# Design review: a helical minibinder against a Brevibacillus minor capsid protein

The starting design was a 73-residue helical minibinder that laid its first helix across strands and loops of the target, a minor capsid protein from Brevibacillus.

Target sequence: MEINKIIKKYLVSKGYNEKEIFLNARPARECISVYSTPGGEPENGLCYPGFQINVKRKDGAYEEIQQITKLLHKIVNATVSGVKIRGFRILDSTPYKLTEEDGCFVYIRNFRLIVKESDI

Starting binder: SKALSEDQKLDAIVLVQFLKRDGDVTPTQYRGAVAVLKSNDGAAARKLVEELLQIAKQKKSEYTENFEKLLAQ

Computed backbone of the complex, before any changes:
Amino acid sequence: MEINKIIKKYLVSKGYNEKEIFLNARPARECISVYSTPGGEPENGLCYPGFQINVKRKDGAYEEIQQITKLLHKIVNATVSGVKIRGFRILDSTPYKLTEEDGCFVYIRNFRLIVKESDI
Amino acid sequence: SKALSEDQKLDAIVLVQFLKRDGDVTPTQYRGAVAVLKSNDGAAARKLVEELLQIAKQKKSEYTENFEKLLAQ
């Protein structure tokens, strides 16, 4: 299962609107996007899939990505779609602006999860 | 006294990684370690917590005292 789908399901379980979260795509409007990104090398039966959160808003994108980060800290020891999340790492010290488009600011942050390799 | 399950071994590897790299763990990960000891009252579980304590001391982790108390039970 792709890790971005796991992240979307988790965020929806925490109150996000499913129709506002897109996988590997960013539409021409305000949205949240979850991109699968390169992860770390598998080791000892674990793997380290990477993902990137994009928040596209006319205002407050930086603050929203900070809030999403706080929610993601709680994913450790949760099971989502049969996958136990064993660890969580933030790769970017702070969210940063990727671009401006469609009258919005797009802020991003990169992360990794730690999961059992055979679970994905 | 039981051997650690495969899942407990995987969780132990992750805890060791965080302590060695950052000198710290999340509160959720610490609670996971406590759960392992409560569910596995054996020599293998105690040996794991002893290893975690040794790393925590080496890294001056804020969790050092927590692991000491856990072993004293």

Binder residues L10, I13 and V14 gathered around target L46, while binder D7 and D11 paired with target R86. Further along, binder Q17 hydrogen-bonded to target Y48, and binder F18, R21 and D22 met target R89. All structures and binding outcomes here were computed, not measured. Each mutant made two replacements in the baseline, meaning the best binder up to that point.

## 1. D11W/R21E

Binder D11 had formed salt bridges with target K84 and R86, and binder R21 had rested against target R89. Predicted affinity was much lower, and no reliable binding mode emerged. Trading a paired carboxylate for a bulky indole probably outweighed any relief of repulsion between the arginines.

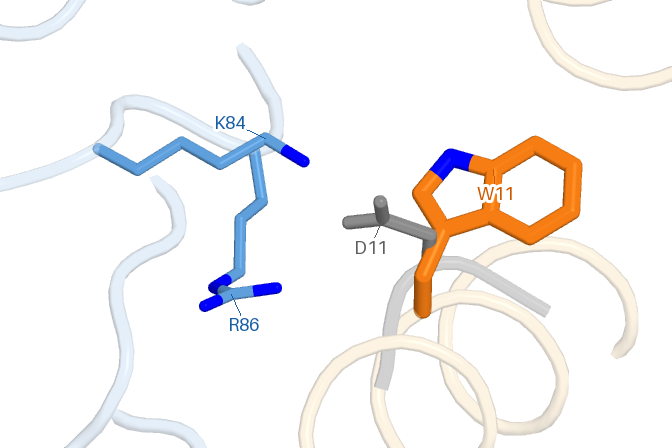
D11W on the earlier pose, with the old side chain gray, the new one orange, and target K84 and R86 blue. In every panel, a dashed line is a polar contact in that particular model; the text goes by what most predictions agree on, which may be fewer bonds.

## 2. D7E/R21M

Binder D7 had held target R86 through a salt bridge and a backbone hydrogen bond; binder R21 had adjoined target R89. The mutant was predicted to bind far more weakly and could not be placed confidently. Glutamate keeps the charge, so its extra length, or the methionine, may have been responsible.

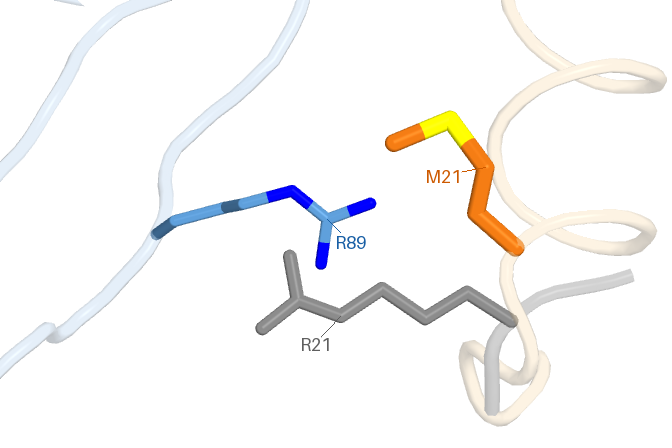
R21M overlaid on the earlier pose, beside target R89.

## 3. D11E/V14F

Binder D11 had bridged target K84 and R86, while binder V14 had nestled among target L46, R86 and I114. The pair was computed to be highly unfavorable, leaving the pose uncertain. Phenylalanine may have overfilled the valine's space, or the longer acid may have misaligned the salt bridges.

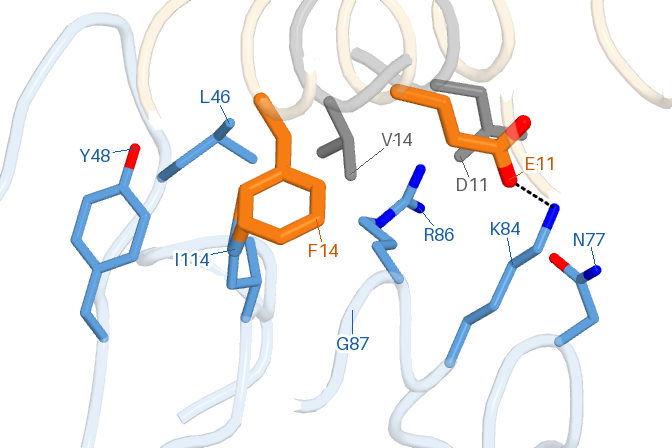
V14F and D11E with target L46, K84, R86 and I114.

## 4. D11L/D22P

Both acids had made salt bridges: binder D11 with target K84 and R86, binder D22 with target R89. Replacing them was predicted to weaken binding greatly. No dependable pose remained, plausibly because two complementary charges were gone and proline can disrupt a helix.

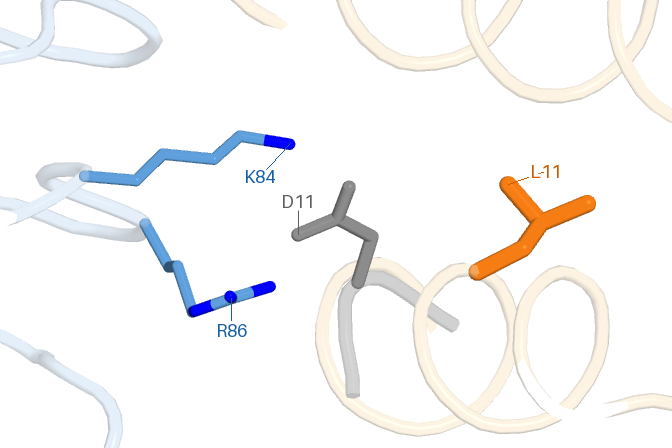
D11L overlaid on the earlier pose, with target K84 and R86.

## 5. Q17E/R21G

Binder Q17 had hydrogen-bonded to target Y48, and binder R21 had touched target R89. Predicted affinity was lower, and the new contacts were uncertain. Glycine may have loosened the helix, or the charged glutamate may have been costly to shield from water.

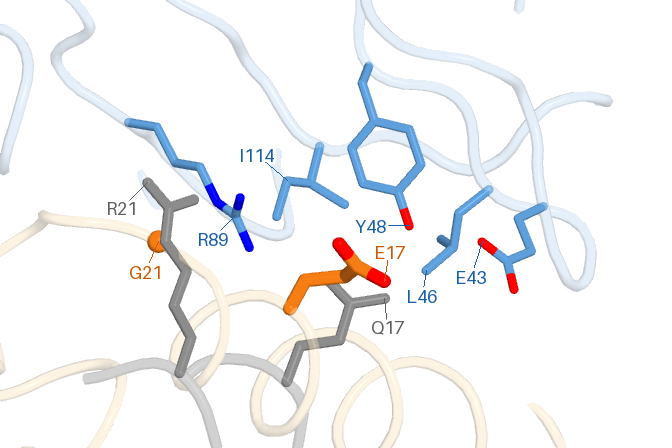
Q17E and R21G with target L46, Y48 and R89.

## 6. F18A/D22G

Binder F18 had leaned on target R89 and I114, and binder D22 had paired with that arginine. Predicted affinity was essentially unchanged, so the starting design remained the baseline. Neither new residue kept a persistent contact, suggesting that the original pair had contributed little overall.

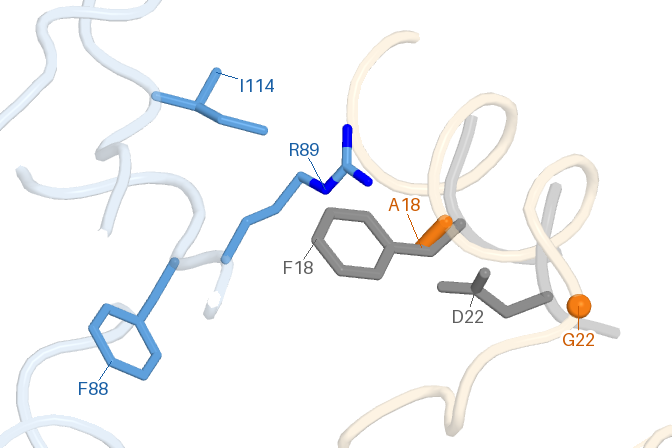
F18A and D22G with target F88, R89 and I114.

## 7. V14Y/R21A

Binder V14 had sat among target L46, R86 and I114, with binder R21 against target R89. This mutant was predicted to bind much more weakly, with no credible placement. As in mutant 3, an aromatic ring may have been too large for position 14, though neither mutant tested that alone.

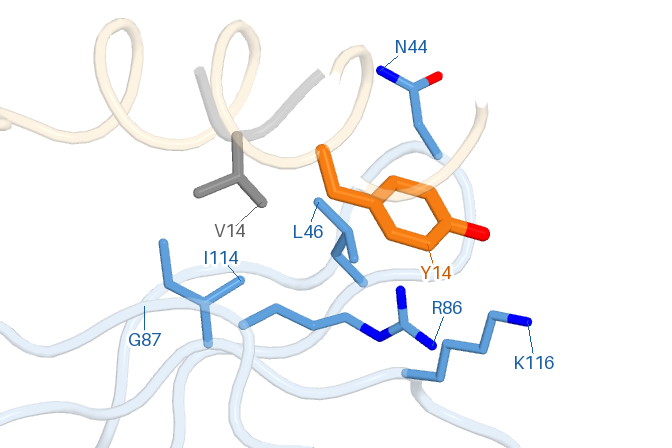
V14Y with target L46, R86 and I114.

## 8. A3E/F18Y

Binder A3, in a loop, had made no lasting contact; binder F18 had touched target R89 and I114. Predicted affinity was higher, and both replacements entered the baseline. Binder Y18 lay against target G87 and R89 and hydrogen-bonded to the backbone of target F88, while binder E3 stayed unengaged. Binder Q29 also took over from T28 against target V76. The tyrosine's added hydrogen bond was a likely contributor, although its effect was not isolated.

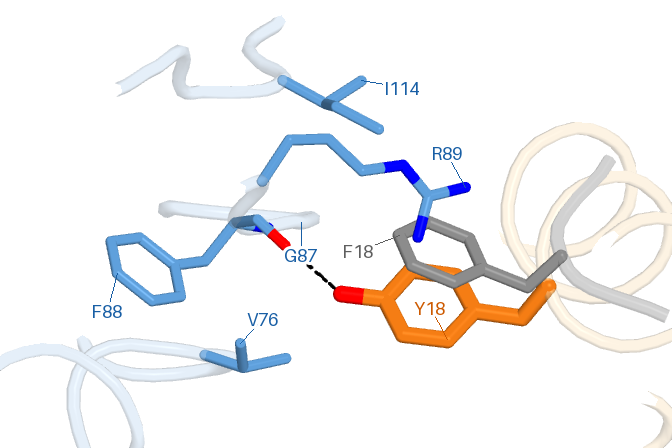
F18Y with target G87, F88 and R89.

## 9. L10V/Q29R

Binder L10 had fitted against target L46, R86 and K116, and binder Q29 against target V76. The replacements were computed to be strongly unfavorable, and the pose became unreliable. Valine may have lacked leucine's reach, while arginine added positive charge near an already basic surface.

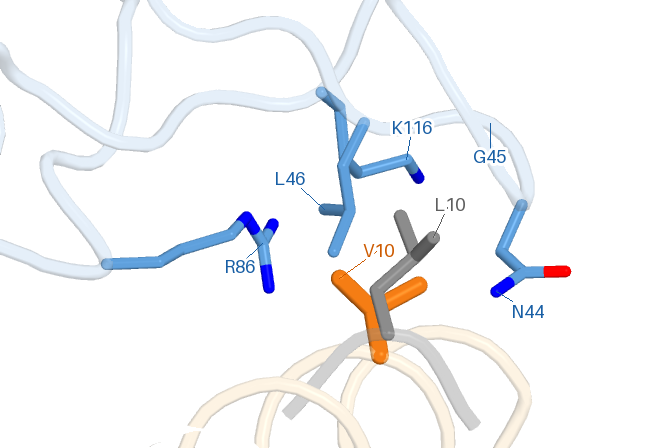
L10V with target L46, R86 and K116.

## 10. I13Y/Y18W

Binder I13 had touched target L46; binder Y18 had contacted target G87, R89 and the F88 backbone. The change was predicted to weaken binding. Binder Y13 gained hydrogen bonds to target E43 and N44, but binder W18 met target R89 and I114 without the backbone bond. A salt bridge from binder E6 to target K116 also disappeared, and the losses apparently outweighed the gains.

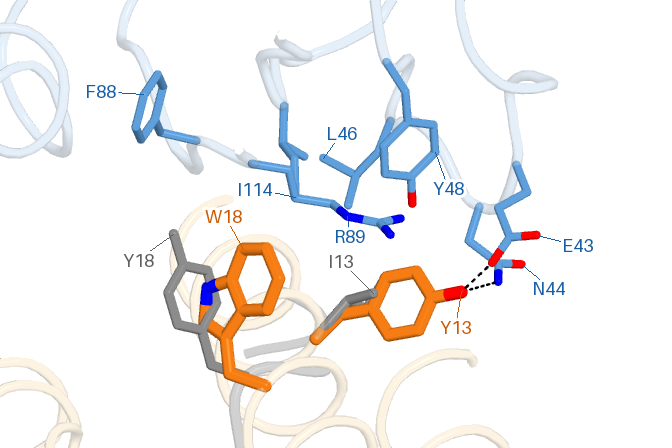
Y18W and I13Y with target E43, N44, R89 and I114.

## 11. D11S/I13V

Binder D11 had paired with target K84 and R86, and binder I13 had covered target L46. Predicted affinity was far lower, with no trustworthy pose. Serine cannot form those salt bridges, which probably mattered, though the smaller valine may also have cost packing.

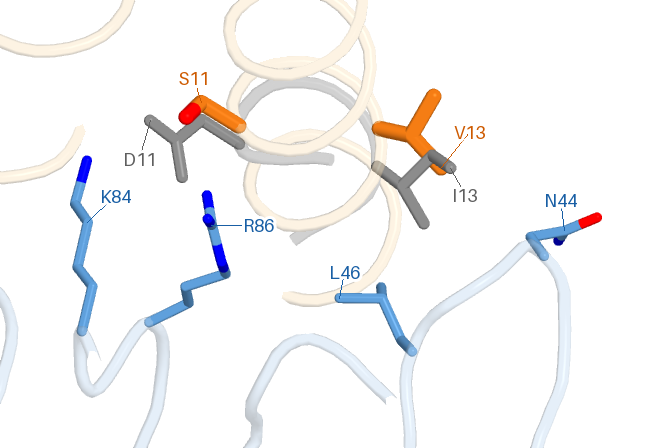
I13V and D11S on the earlier pose, with target L46, K84 and R86.

## 12. D7Q/Q29K

In this baseline, binder D7 had bridged target K84 and R86, and binder Q29 had touched target V76. The mutant was predicted to bind far more weakly, and its placement was unresolved. Removing an acid while adding a lysine likely eroded the charge match with the target.

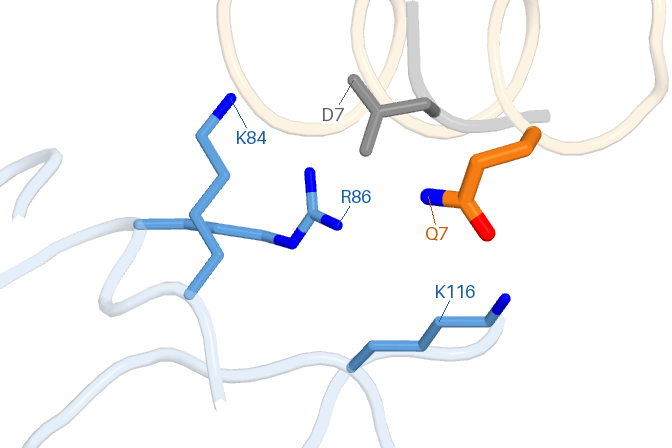
D7Q on the earlier pose, with target K84, R86 and K116.

## 13. L10K/I13Y

Binder L10 and I13 had shared target L46, with the leucine also reaching target R86 and K116. This combination was computed to be very unfavorable and yielded no convincing pose. Lysine presumably suited neither the hydrophobic contact nor its two positively charged neighbors.

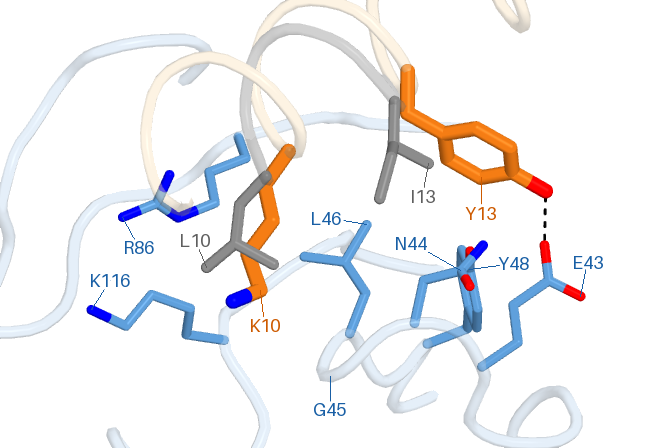
L10K and I13Y with target L46, R86 and K116.

## 14. L10G/Y18G

Binder L10 had contacted target L46, R86 and K116; binder Y18 had engaged target G87, F88 and R89. Removing both side chains was predicted to weaken binding sharply. No clear pose survived, probably reflecting lost packing and a more flexible helix.

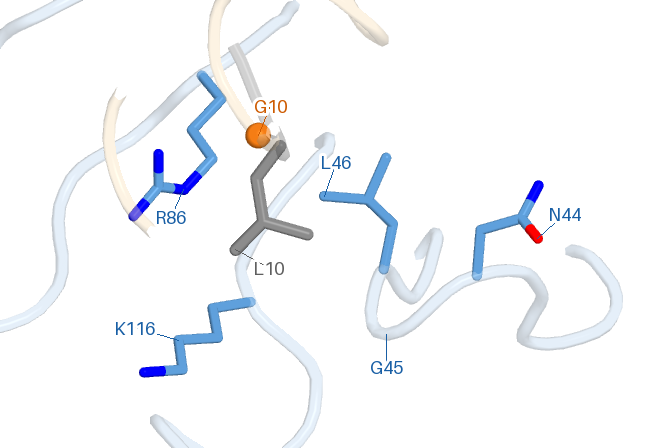
L10G on the earlier pose, with target L46, R86 and K116.

## 15. K9R/L48M

Neither binder K9, in the first helix, nor binder L48, in the third, had consistently touched the target. The pair was computed to be favorable and was carried forward. Binder R9 only grazed target N44, and binder M48 made no stable contact, while binder Q29 gained a hydrogen bond to the backbone of target R86. The replaced residues' own contacts did not explain the gain.

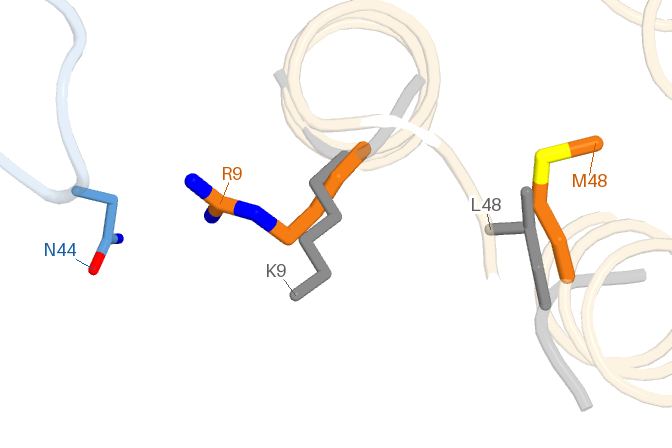
K9R and L48M, with target N44 drawn.

## 16. Q17E/T28V

Binder Q17 had hydrogen-bonded to target Y48, and binder T28, in the second helix, to target V76 and N77. Predicted affinity was lower. Binder E17 kept its bond, whereas binder V28 touched both partners without hydrogen bonding. Links from binder E6 to target K116 and binder Q29 to target R86 also vanished, so lost polar contacts were a plausible cause.

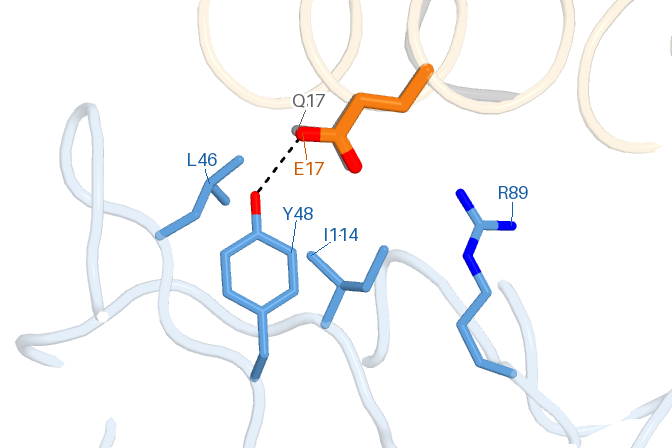
Q17E with target L46, Y48 and R89.

## 17. L10N/D11E

Binder L10 had lain against target G45, L46, R86 and K116, while binder D11 had bridged target K84 and R86. The mutant was predicted to bind much more weakly, without a settled pose. Polar asparagine may have packed poorly, and glutamate's extra length was again suspect, as in mutant 3.

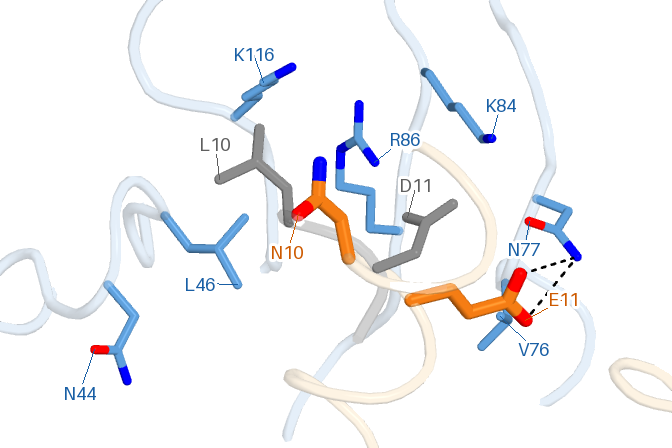
L10N and D11E with target L46, K84, R86 and K116.

## 18. S5T/L19A

Binder S5, in a loop, and L19, in the first helix, had both lacked persistent target contacts. Their replacement was predicted to strengthen binding, and this mutant became the baseline. Neither new residue engaged the target, but binder L15 now touched target I75, binder Q17 hydrogen-bonded to target R89, and binder Y18 to the backbone of target K74. Binder T28 released target N77. The smaller alanine may have let the helix settle differently, though the cause remained unclear.

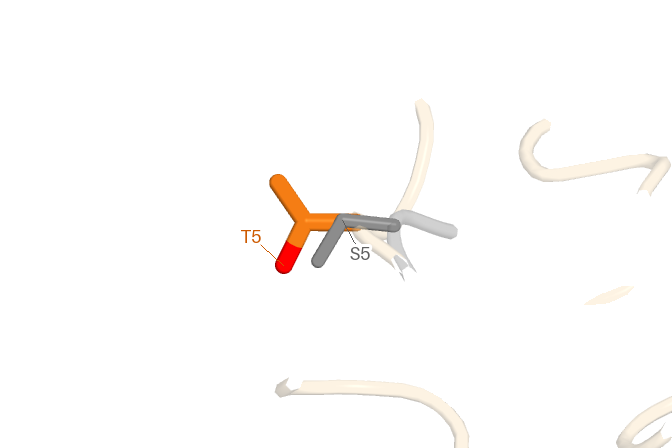
S5T, with no target residue near enough to draw.

## 19. D7T/Y18Q

Binder D7 had paired with target K84 and R86; binder Y18 had rested on target K74, I75 and I114 and bonded to that lysine's backbone. Predicted affinity was much lower, and no reliable pose was found. Losing both the acid and the ring probably loosened both ends of the helix's grip.

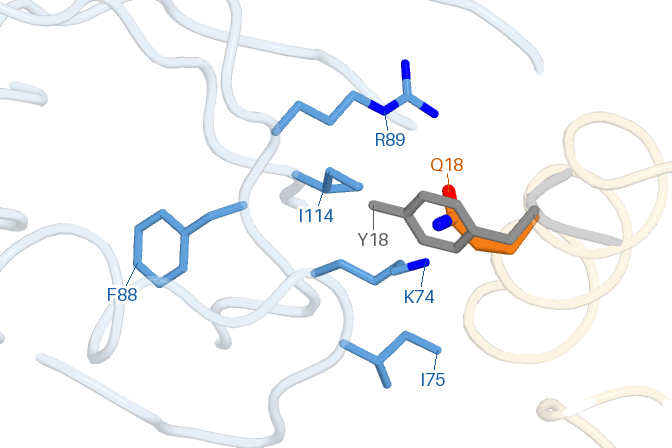
Y18Q on the earlier pose, with target K74, I75 and I114.

## The resulting design

Mutant 18 was the best overall. It carried A3E/S5T/K9R/F18Y/L19A/L48M, and its predicted affinity was much higher than the starting design's, with a confidently modelled interface.

Final binder: SKELTEDQRLDAIVLVQYAKRDGDVTPTQYRGAVAVLKSNDGAAARKMVEELLQIAKQKKSEYTENFEKLLAQ

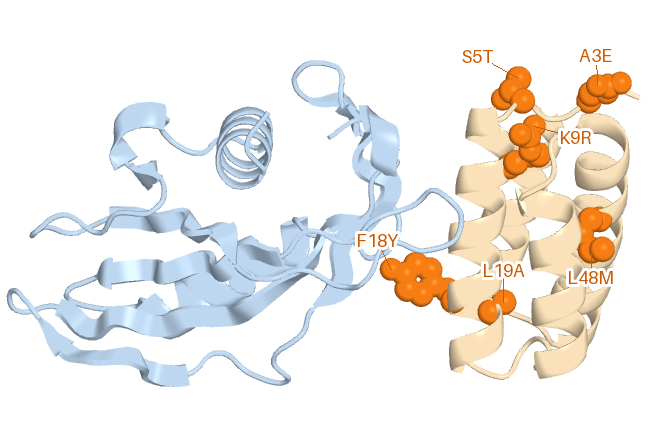
The final complex, target pale blue and binder pale orange, with side chains that differ from the start as orange spheres.

## What this target wants

The predictions favored a helix with acids beside a compact hydrophobic patch, although paired replacements left each position's preference an inference. Aspartates at binder positions 7 and 11 engaged target K84 and R86, supported by binder E6 against target K116. Binder L10, I13 and V14 supplied aliphatic packing around target L46.

Further along, the predictions favored neutral glutamine at binder position 17, bonding to target Y48 and R89, and tyrosine at 18, combining ring packing with a hydrogen bond to the target backbone. Binder L15 and Y63 covered target I75, and binder E62 paired with target K74. Positions outside the interface also merited attention, since every predicted gain included at least one.

Every mutant that altered binder D7, L10, D11 or V14 had much lower predicted affinity, even when the replacement was conservative. The predictions therefore argued against removing or lengthening those acids, putting a small or polar residue at position 10, placing an aromatic ring at 14 and, less certainly, adding positive charge at 29.